Client: A phenylalanine on one of the target's helices sits among leucine, valine and tyrosine side chains, with a loop and charged residues nearby. The target is a bacterial DUF3305 domain-containing protein: MKKIELDDFAQQLPDKMPVSVIMEKRPSDNAWVDFTFTAVGVVSGDVSQDGQARKIHQQDGIQQYLYPGLSVQLYVDECESYYHNLMSPKPGCYIVAAEAEDDNEIPKPYLVSLSFDEVHAYLEGDEHVYAVEIPPELYKWTEAFVLTHYVAVKKTKRKLKNWKNQPQENTQ

The starting design is an 82-residue minibinder: MSKSRFFLLPPSPQRQRSLVSFVNRMLEFGDFFAERYGMSKKELYEFALSMVEEFKERLGEPDEELDELIEKLKKAIEEASQ

Predicted complex (target, then binder):
Amino acid sequence: MKKIELDDFAQQLPDKMPVSVIMEKRPSDNAWVDFTFTAVGVVSGDVSQDGQARKIHQQDGIQQYLYPGLSVQLYVDECESYYHNLMSPKPGCYIVAAEAEDDNEIPKPYLVSLSFDEVHAYLEGDEHVYAVEIPPELYKWTEAFVLTHYVAVKKTKRKLKNWKNQPQENTQ
Amino acid sequence: MSKSRFFLLPPSPQRQRSLVSFVNRMLEFGDFFAERYGMSKKELYEFALSMVEEFKERLGEPDEELDELIEKLKKAIEEASQ
């Protein structure tokens, strides 16, 4: 059986990965506001020495900014939520961004999560929630995390437990 | 059409709670999920219904919570069809 190998794999798999968020500022056709803002992507990797946002594209009034210094943190008790996301019609990353004081400034992203359970409360507040396509590296990493920390651990724990009161016991 | 990938593990109380929570989030935040998935709200709720029905089939026994959720989804689908 593979218990020892699965435990070694779980101990080696990181539960935190650095990411950057790409935000977009675009001129608005709406008379109420000058600009609209959205998230357009998540990039895995450590891409900044100083953690400063920078413009990476400008054409036809459309500007894109890379916001480094963020990370995705995985939690074992969120694995069902991660799994539902990965199996959804369009697996994604959820981005929470803080409203800026100036209407012409891009909301600043500060949380990236693969679990809707972690972000749904922000949809009712003053914060902005965006969803973008999950990058392949994050998809594979999260899938491995779920398989390792949720699926394998449950099988291992059941195999290791014998309890004296009922050998073919009813589940507690 | 393809093999179902909704559920890798057998039904359990924990997995049922997680599924019910996920479906209720789609109902509560229907516009957000519909936009994300590129679906109408009717299509979104039909997707959710297929998940719950598959879980119930795999459970293999009556369950009042799942039946209530199925009725809630059917009502939401009817309302979205008007």

Consultant: That phenylalanine is Phe116. The residues we name from Glu80 upward are the target's; lower numbers, and all mutations, are the binder's. Every structure and binding change here is computed, not measured in the lab.

Client: Leu19 grazes His84, and Phe33 rests on Phe116. Which way would L19V+F33M move binding?

Consultant: Downward, in the prediction. Both keep their partners, so the contacts explain little, though flexible methionine may fit less snugly than a ring. The start remains the running best.

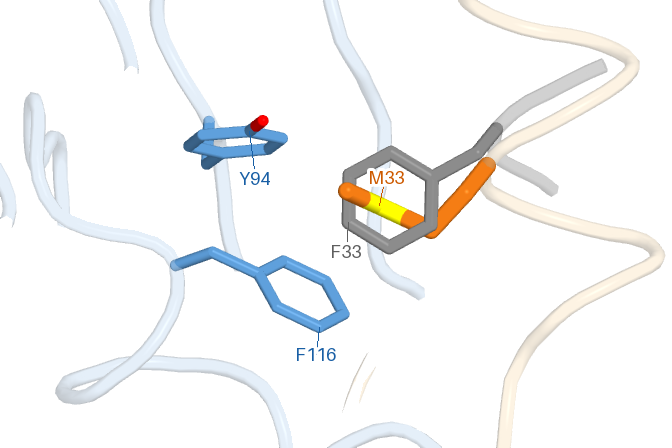
F33M beside target Tyr94 and Phe116, with the old side chain gray, the new one orange and target residues blue. Dashes in these pictures mark polar contacts in a single prediction; the text goes by what most predictions agree on, which may be fewer bonds.

Client: Ser18 lies against Glu80 and hydrogen-bonds to His84, which Leu19 brushes. Is binding worse or better with S18G+L19P?

Consultant: Predicted to be far worse, with no reliable binding arrangement. Glycine and proline side by side probably disrupt the first helix.

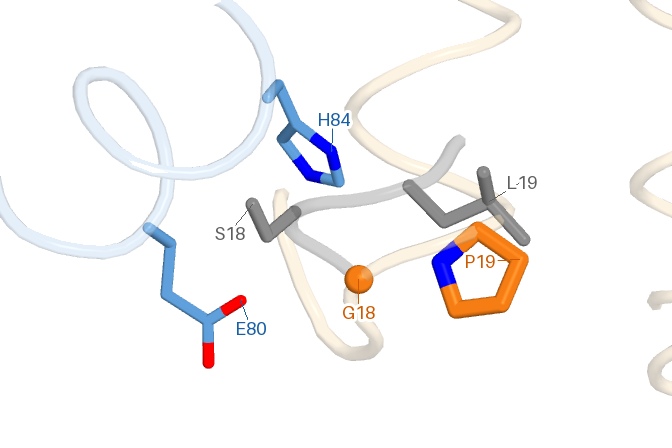
S18G+L19P overlaid on the earlier pose, near Glu80 and His84.

Client: Phe29 contacts Phe116, His120, Leu123 and Glu124. Arg36 hydrogen-bonds to the backbone of Lys90 and Pro91 and lies against Lys90, Ala131 and Val132. Characterise the outcome of F29L+R36V.

Consultant: Severely impaired binding, as modelled. Leu29 keeps only Phe116, Val36 keeps only Ala131, and Arg25 loses its hydrogen bond to His120. The smaller side chains probably leave too much surface uncovered.

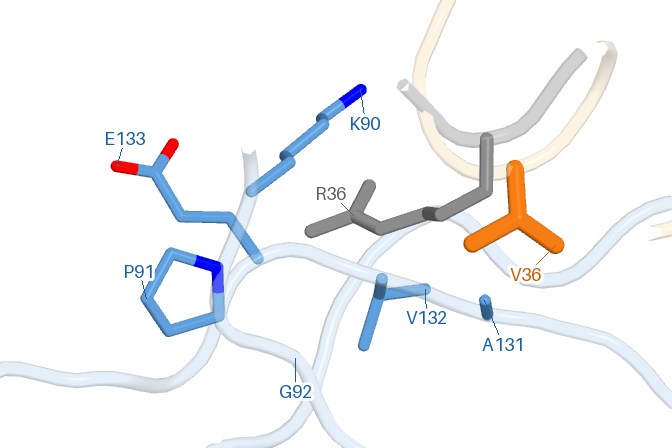
R36V with Lys90, Pro91, Ala131 and Val132.

Client: Arg5 has no lasting contact, while Arg15 forms a salt bridge with Glu80 and a hydrogen bond to Tyr150. Is R5D+R15Y likely to make the binder stickier?

Consultant: No, it is predicted to be less sticky. Asp5 stays uninvolved, Tyr15 settles on Tyr83 and His84, and the binder shifts. The ring may favor a poorer placement.

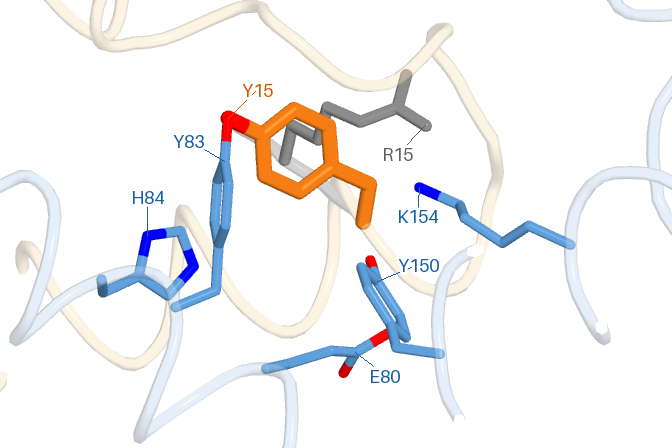
R15Y among Glu80, Tyr83, His84 and Tyr150.

Client: Arg25 lies on Phe116 and His120, hydrogen-bonding to the latter and forming a salt bridge with Asp117. Arg36 spans the Lys90 loop and Ala131 strand. How does R25Q+R36N fare against the running best?

Consultant: It is predicted to fare better, and becomes the running best. Gln25 keeps Phe116 and hydrogen-bonds to Asp117, Asn36 touches just Ala131, and Ser18 gains a hydrogen bond to Glu80. The contacts don't readily explain the gain, and neither mutation can take sole credit.

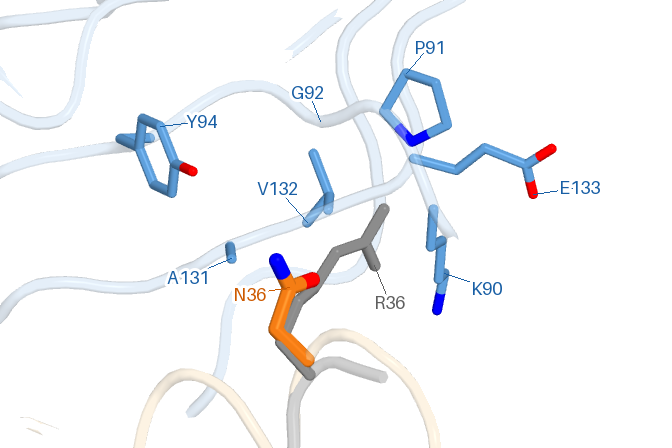
R36N with Lys90, Pro91, Ala131 and Val132.

Client: Gln25 now meets Phe116 and Asp117, and Phe47 leans on Pro89. In what direction, if any, would Q25R+F47K move binding?

Consultant: Steeply downward in the prediction, leaving no dependable pose. The start accommodated Arg25, so suspicion falls on Lys47, which puts a charge where a ring covered proline.

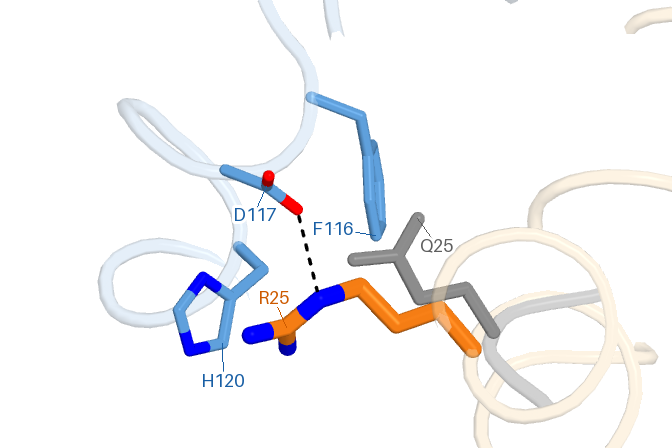
Q25R near Phe116, Asp117 and His120.

Client: In the running best, Arg15 only skims Glu80, Tyr150 and Lys154, and Gln16 has no stable partner. Is binding worse or better with R15Q+Q16K?

Consultant: Neither; predicted binding is about unchanged, and the pair is not kept. Gln15 skims Glu80 and Tyr150, Lys16 finds no partner, and Ser18 loses its bond to Glu80. Arginine seems dispensable at position 15 in this design.

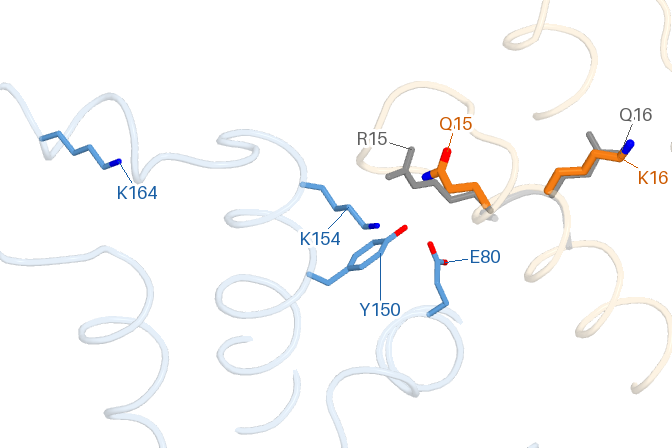
R15Q+Q16K with Glu80, Tyr150 and Lys154.

Client: Tyr37 covers Ser88, Pro89 and Lys90, while Asp63 has no regular contact. What is the outcome of Y37K+D63Y?

Consultant: Greatly impaired binding is predicted. Lys37 hydrogen-bonds to Ser88 and the loop backbone, and a few contacts appear elsewhere, though none at Tyr63. Those bonds may not repay the lost aromatic packing, particularly with a positive charge beside Lys90.

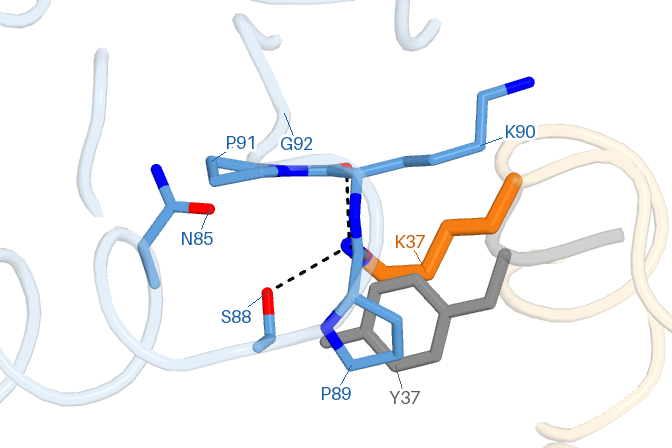
Y37K beside Ser88, Pro89 and Lys90.

Client: Phe29 and Phe33 both touch Phe116, with Phe29 extending to His120, Leu123 and Glu124. Would F29N+F33E make the binder stickier?

Consultant: No, it is expected to be much less sticky, with no trustworthy pose. Burying polar groups against this greasy patch would probably cost them their water for little return.

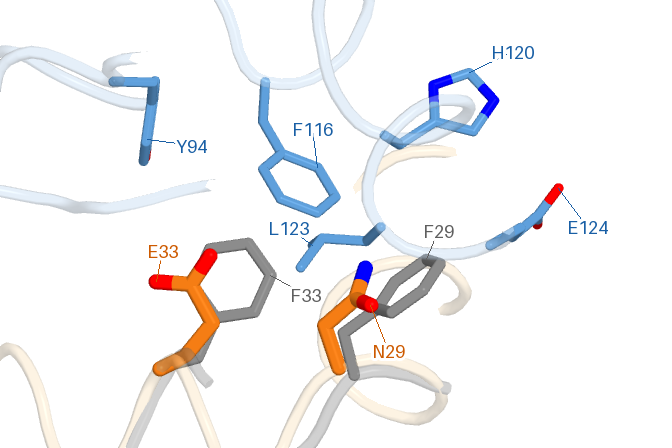
F29N+F33E overlaid on the earlier pose, near Phe116, His120, Leu123 and Glu124.

Client: Phe33 sits on Phe116, and Tyr37 on the Ser88 to Lys90 loop. Briefly, how does F33I+Y37R compare with the running best?

Consultant: It fares far worse in the prediction, and its placement is uncertain. Both rings are gone, and another positive charge at position 37 may again suit that loop poorly.

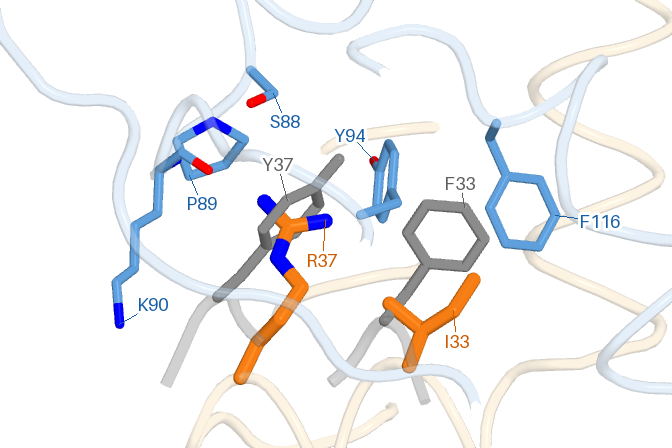
F33I+Y37R overlaid on the earlier pose, with Ser88, Pro89, Lys90 and Phe116.

Client: Phe32 nestles among Tyr94, Phe116, Leu123, Val129 and Ala131, and Phe33 adjoins Phe116. Where would F32E+F33L take binding?

Consultant: Far downward, as computed, without a credible pose. A carboxylate in that hydrophobic pocket is a likely cause, though Leu33 may contribute.

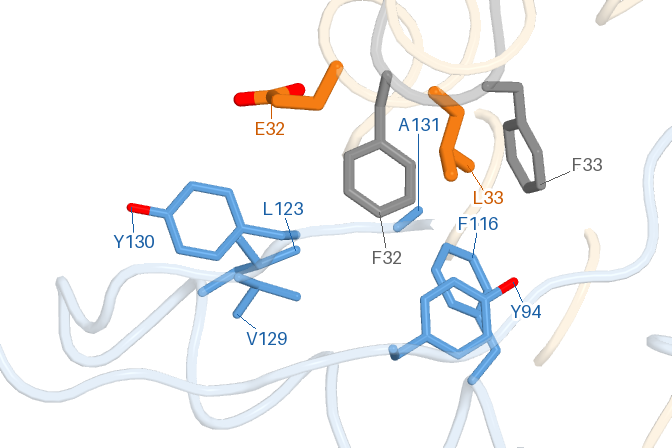
F32E+F33L among Tyr94, Phe116, Leu123 and Val129.

Client: Pro13 makes no consistent contact, and Phe33 has Phe116. Worse or better with P13A+F33S?

Consultant: Much worse, by prediction, and no clear pose emerges. Serine is probably too small and polar to replace the ring, although losing proline could also alter the first helix.

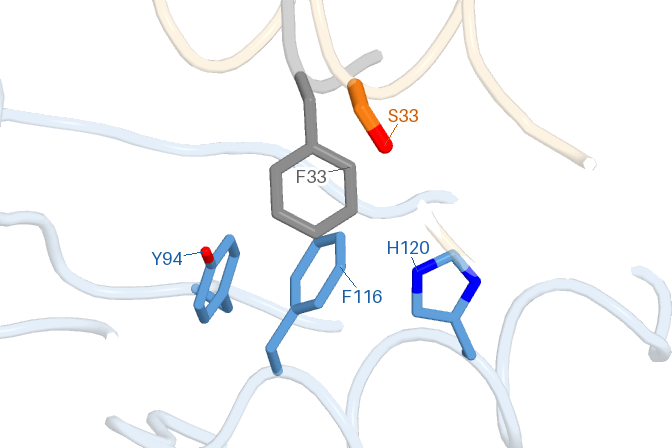
F33S near Tyr94, Phe116 and His120.

Client: Gln14 lies against Glu80 and hydrogen-bonds to it and Lys154. Phe32 fills the pocket by Tyr94. Characterise the outcome of Q14E+F32A.

Consultant: Strongly impaired predicted binding, with no convincing arrangement. Alanine would leave the pocket empty, and Glu14 may repel Glu80; the effects can't be separated.

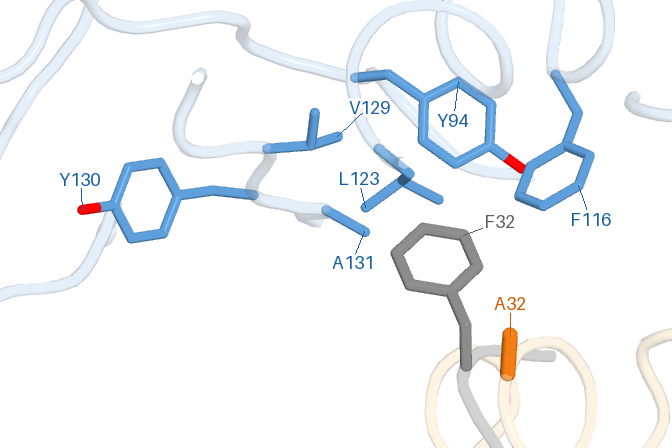
F32A with Tyr94, Phe116, Leu123 and Val129.

Client: Leu9 rests on Tyr150 and Val151, and Phe32 occupies its pocket. Is L9K+F32Q likely to be stickier?

Consultant: No, it is modelled as far less sticky, and the pose is unresolved. Both mutations offer polar groups to hydrophobic surfaces, which plausibly weakens the interface in separate places.

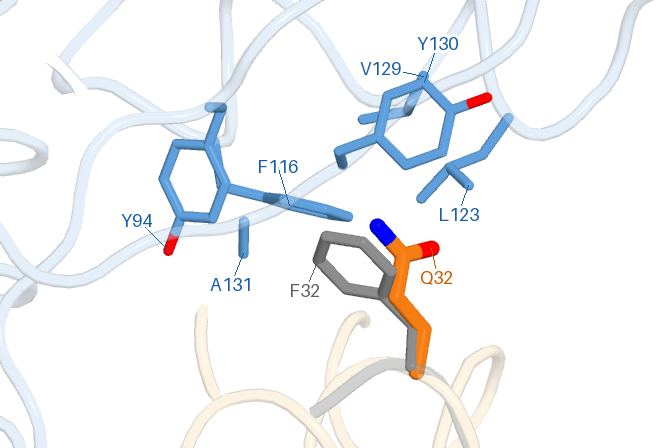
F32Q overlaid on the earlier pose, among Tyr94, Phe116, Leu123 and Val129.

Client: Leu8 lies on Tyr83 and hydrogen-bonds to it through the backbone. Asn36 touches Ala131. How does L8I+N36F fare?

Consultant: Better, the prediction says, making it the running best. Ile8 preserves leucine's contacts. Phe36 spreads across Lys90, Gly92, Ala131, Val132 and Glu133, and its backbone hydrogen-bonds to Lys90, while Phe47 picks up Ser88. The ring's broad coverage is the likelier explanation, though it isn't isolated.

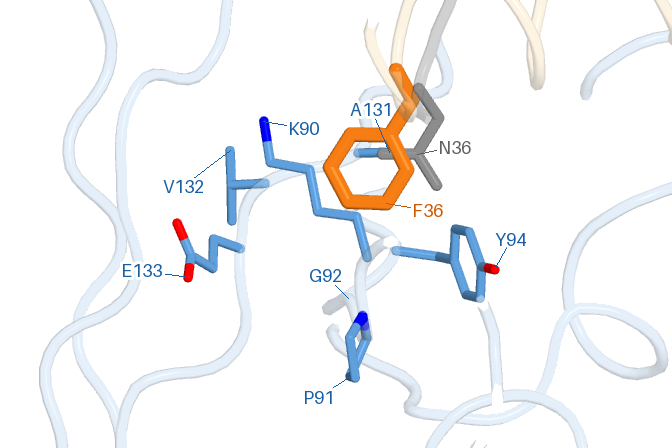
N36F with Lys90, Gly92, Ala131, Val132 and Glu133.

Client: Gln25 meets Phe116 and Asp117, and Phe36 now bridges loop and strand. Which way would Q25R+F36I move binding?

Consultant: Sharply downward, as predicted. Arg25 lies on Phe116 and His120 and bonds to His120 rather than Asp117. Ile36 reaches only Ala131, Phe32 loses Ala131, and Phe47 loses Ser88. Branched isoleucine probably cannot cover what the flat ring did, but Arg25 may share the cost.

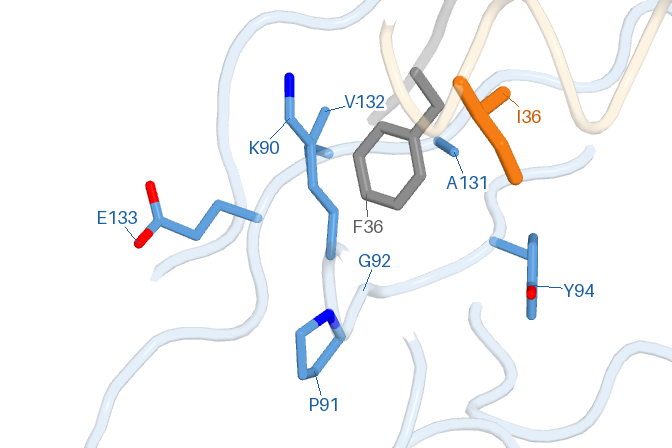
F36I with Lys90, Gly92, Ala131, Val132 and Glu133.

Client: Phe33 contacts Phe116, and Tyr37 contacts Ser88, Pro89 and Lys90. Is binding worse or better with F33Y+Y37F?

Consultant: Neither; it is predicted to be about the same, so the running best stands. Phe37 keeps the loop contacts, suggesting the hydroxyl is unnecessary. Tyr33 adds Tyr94 and Leu123, but Phe29 and Phe32 lose Phe116, and Gln25 trades its Asp117 bond for one to the Phe116 backbone. Gains and losses may cancel.

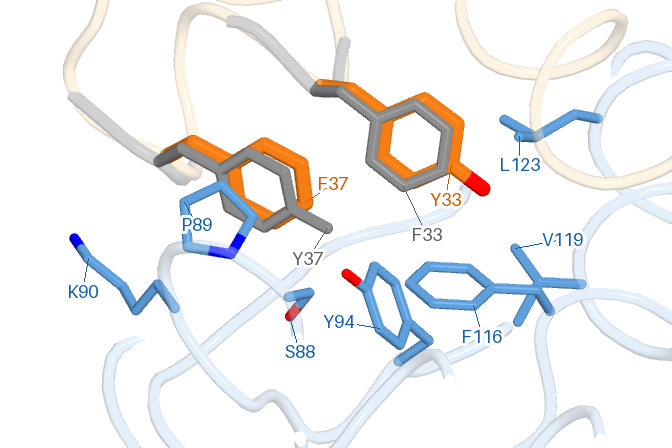
F33Y+Y37F with Ser88, Pro89, Lys90, Tyr94, Phe116 and Leu123.

Client: Which candidate is best overall?

Consultant: The one carrying L8I+R25Q+R36F relative to the start. Its predicted binding is far better, with a confidently modelled interface: MSKSRFFILPPSPQRQRSLVSFVNQMLEFGDFFAEFYGMSKKELYEFALSMVEEFKERLGEPDEELDELIEKLKKAIEEASQ

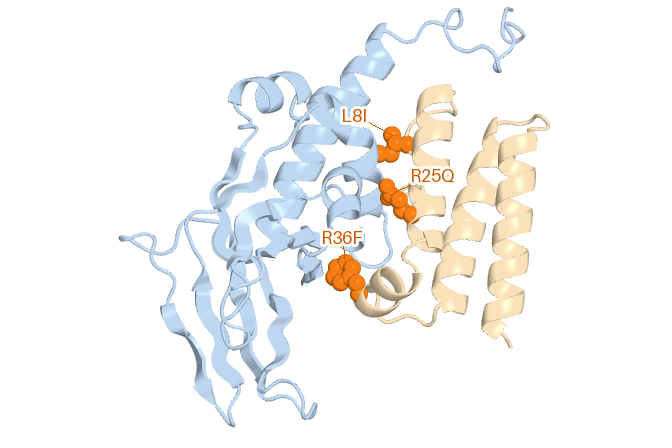
The final complex, with the target pale blue, the binder pale orange and side chains that differ from the start as orange spheres.

Client: So what does this target want from a binder?

Consultant: The predictions favor aromatic coverage, bearing in mind that every candidate paired its mutations. Phe29, Phe32 and an aromatic residue at 33 surround the target's Phe116, with Phe32 deep among Tyr94, Leu123 and Val129. Phe36 spans the Lys90 loop and Ala131 strand, while tyrosine or phenylalanine at 37, with Phe47, covers Ser88 and Pro89.

At the edges, the favored design has glutamine at 25 beside Asp117, Ser18 bonding to Glu80 and His84, and hydrophobic residues at 8 and 9 against Tyr83, Tyr150 and Val151. Position 15 tolerates arginine or glutamine.

The predictions argue against small or charged replacements for the central rings, positive charges at 37 or 47, valine or isoleucine at 36, and helix breakers at 18 and 19. At 29 and 33, even candidates with nonaromatic hydrophobic substitutes fall short.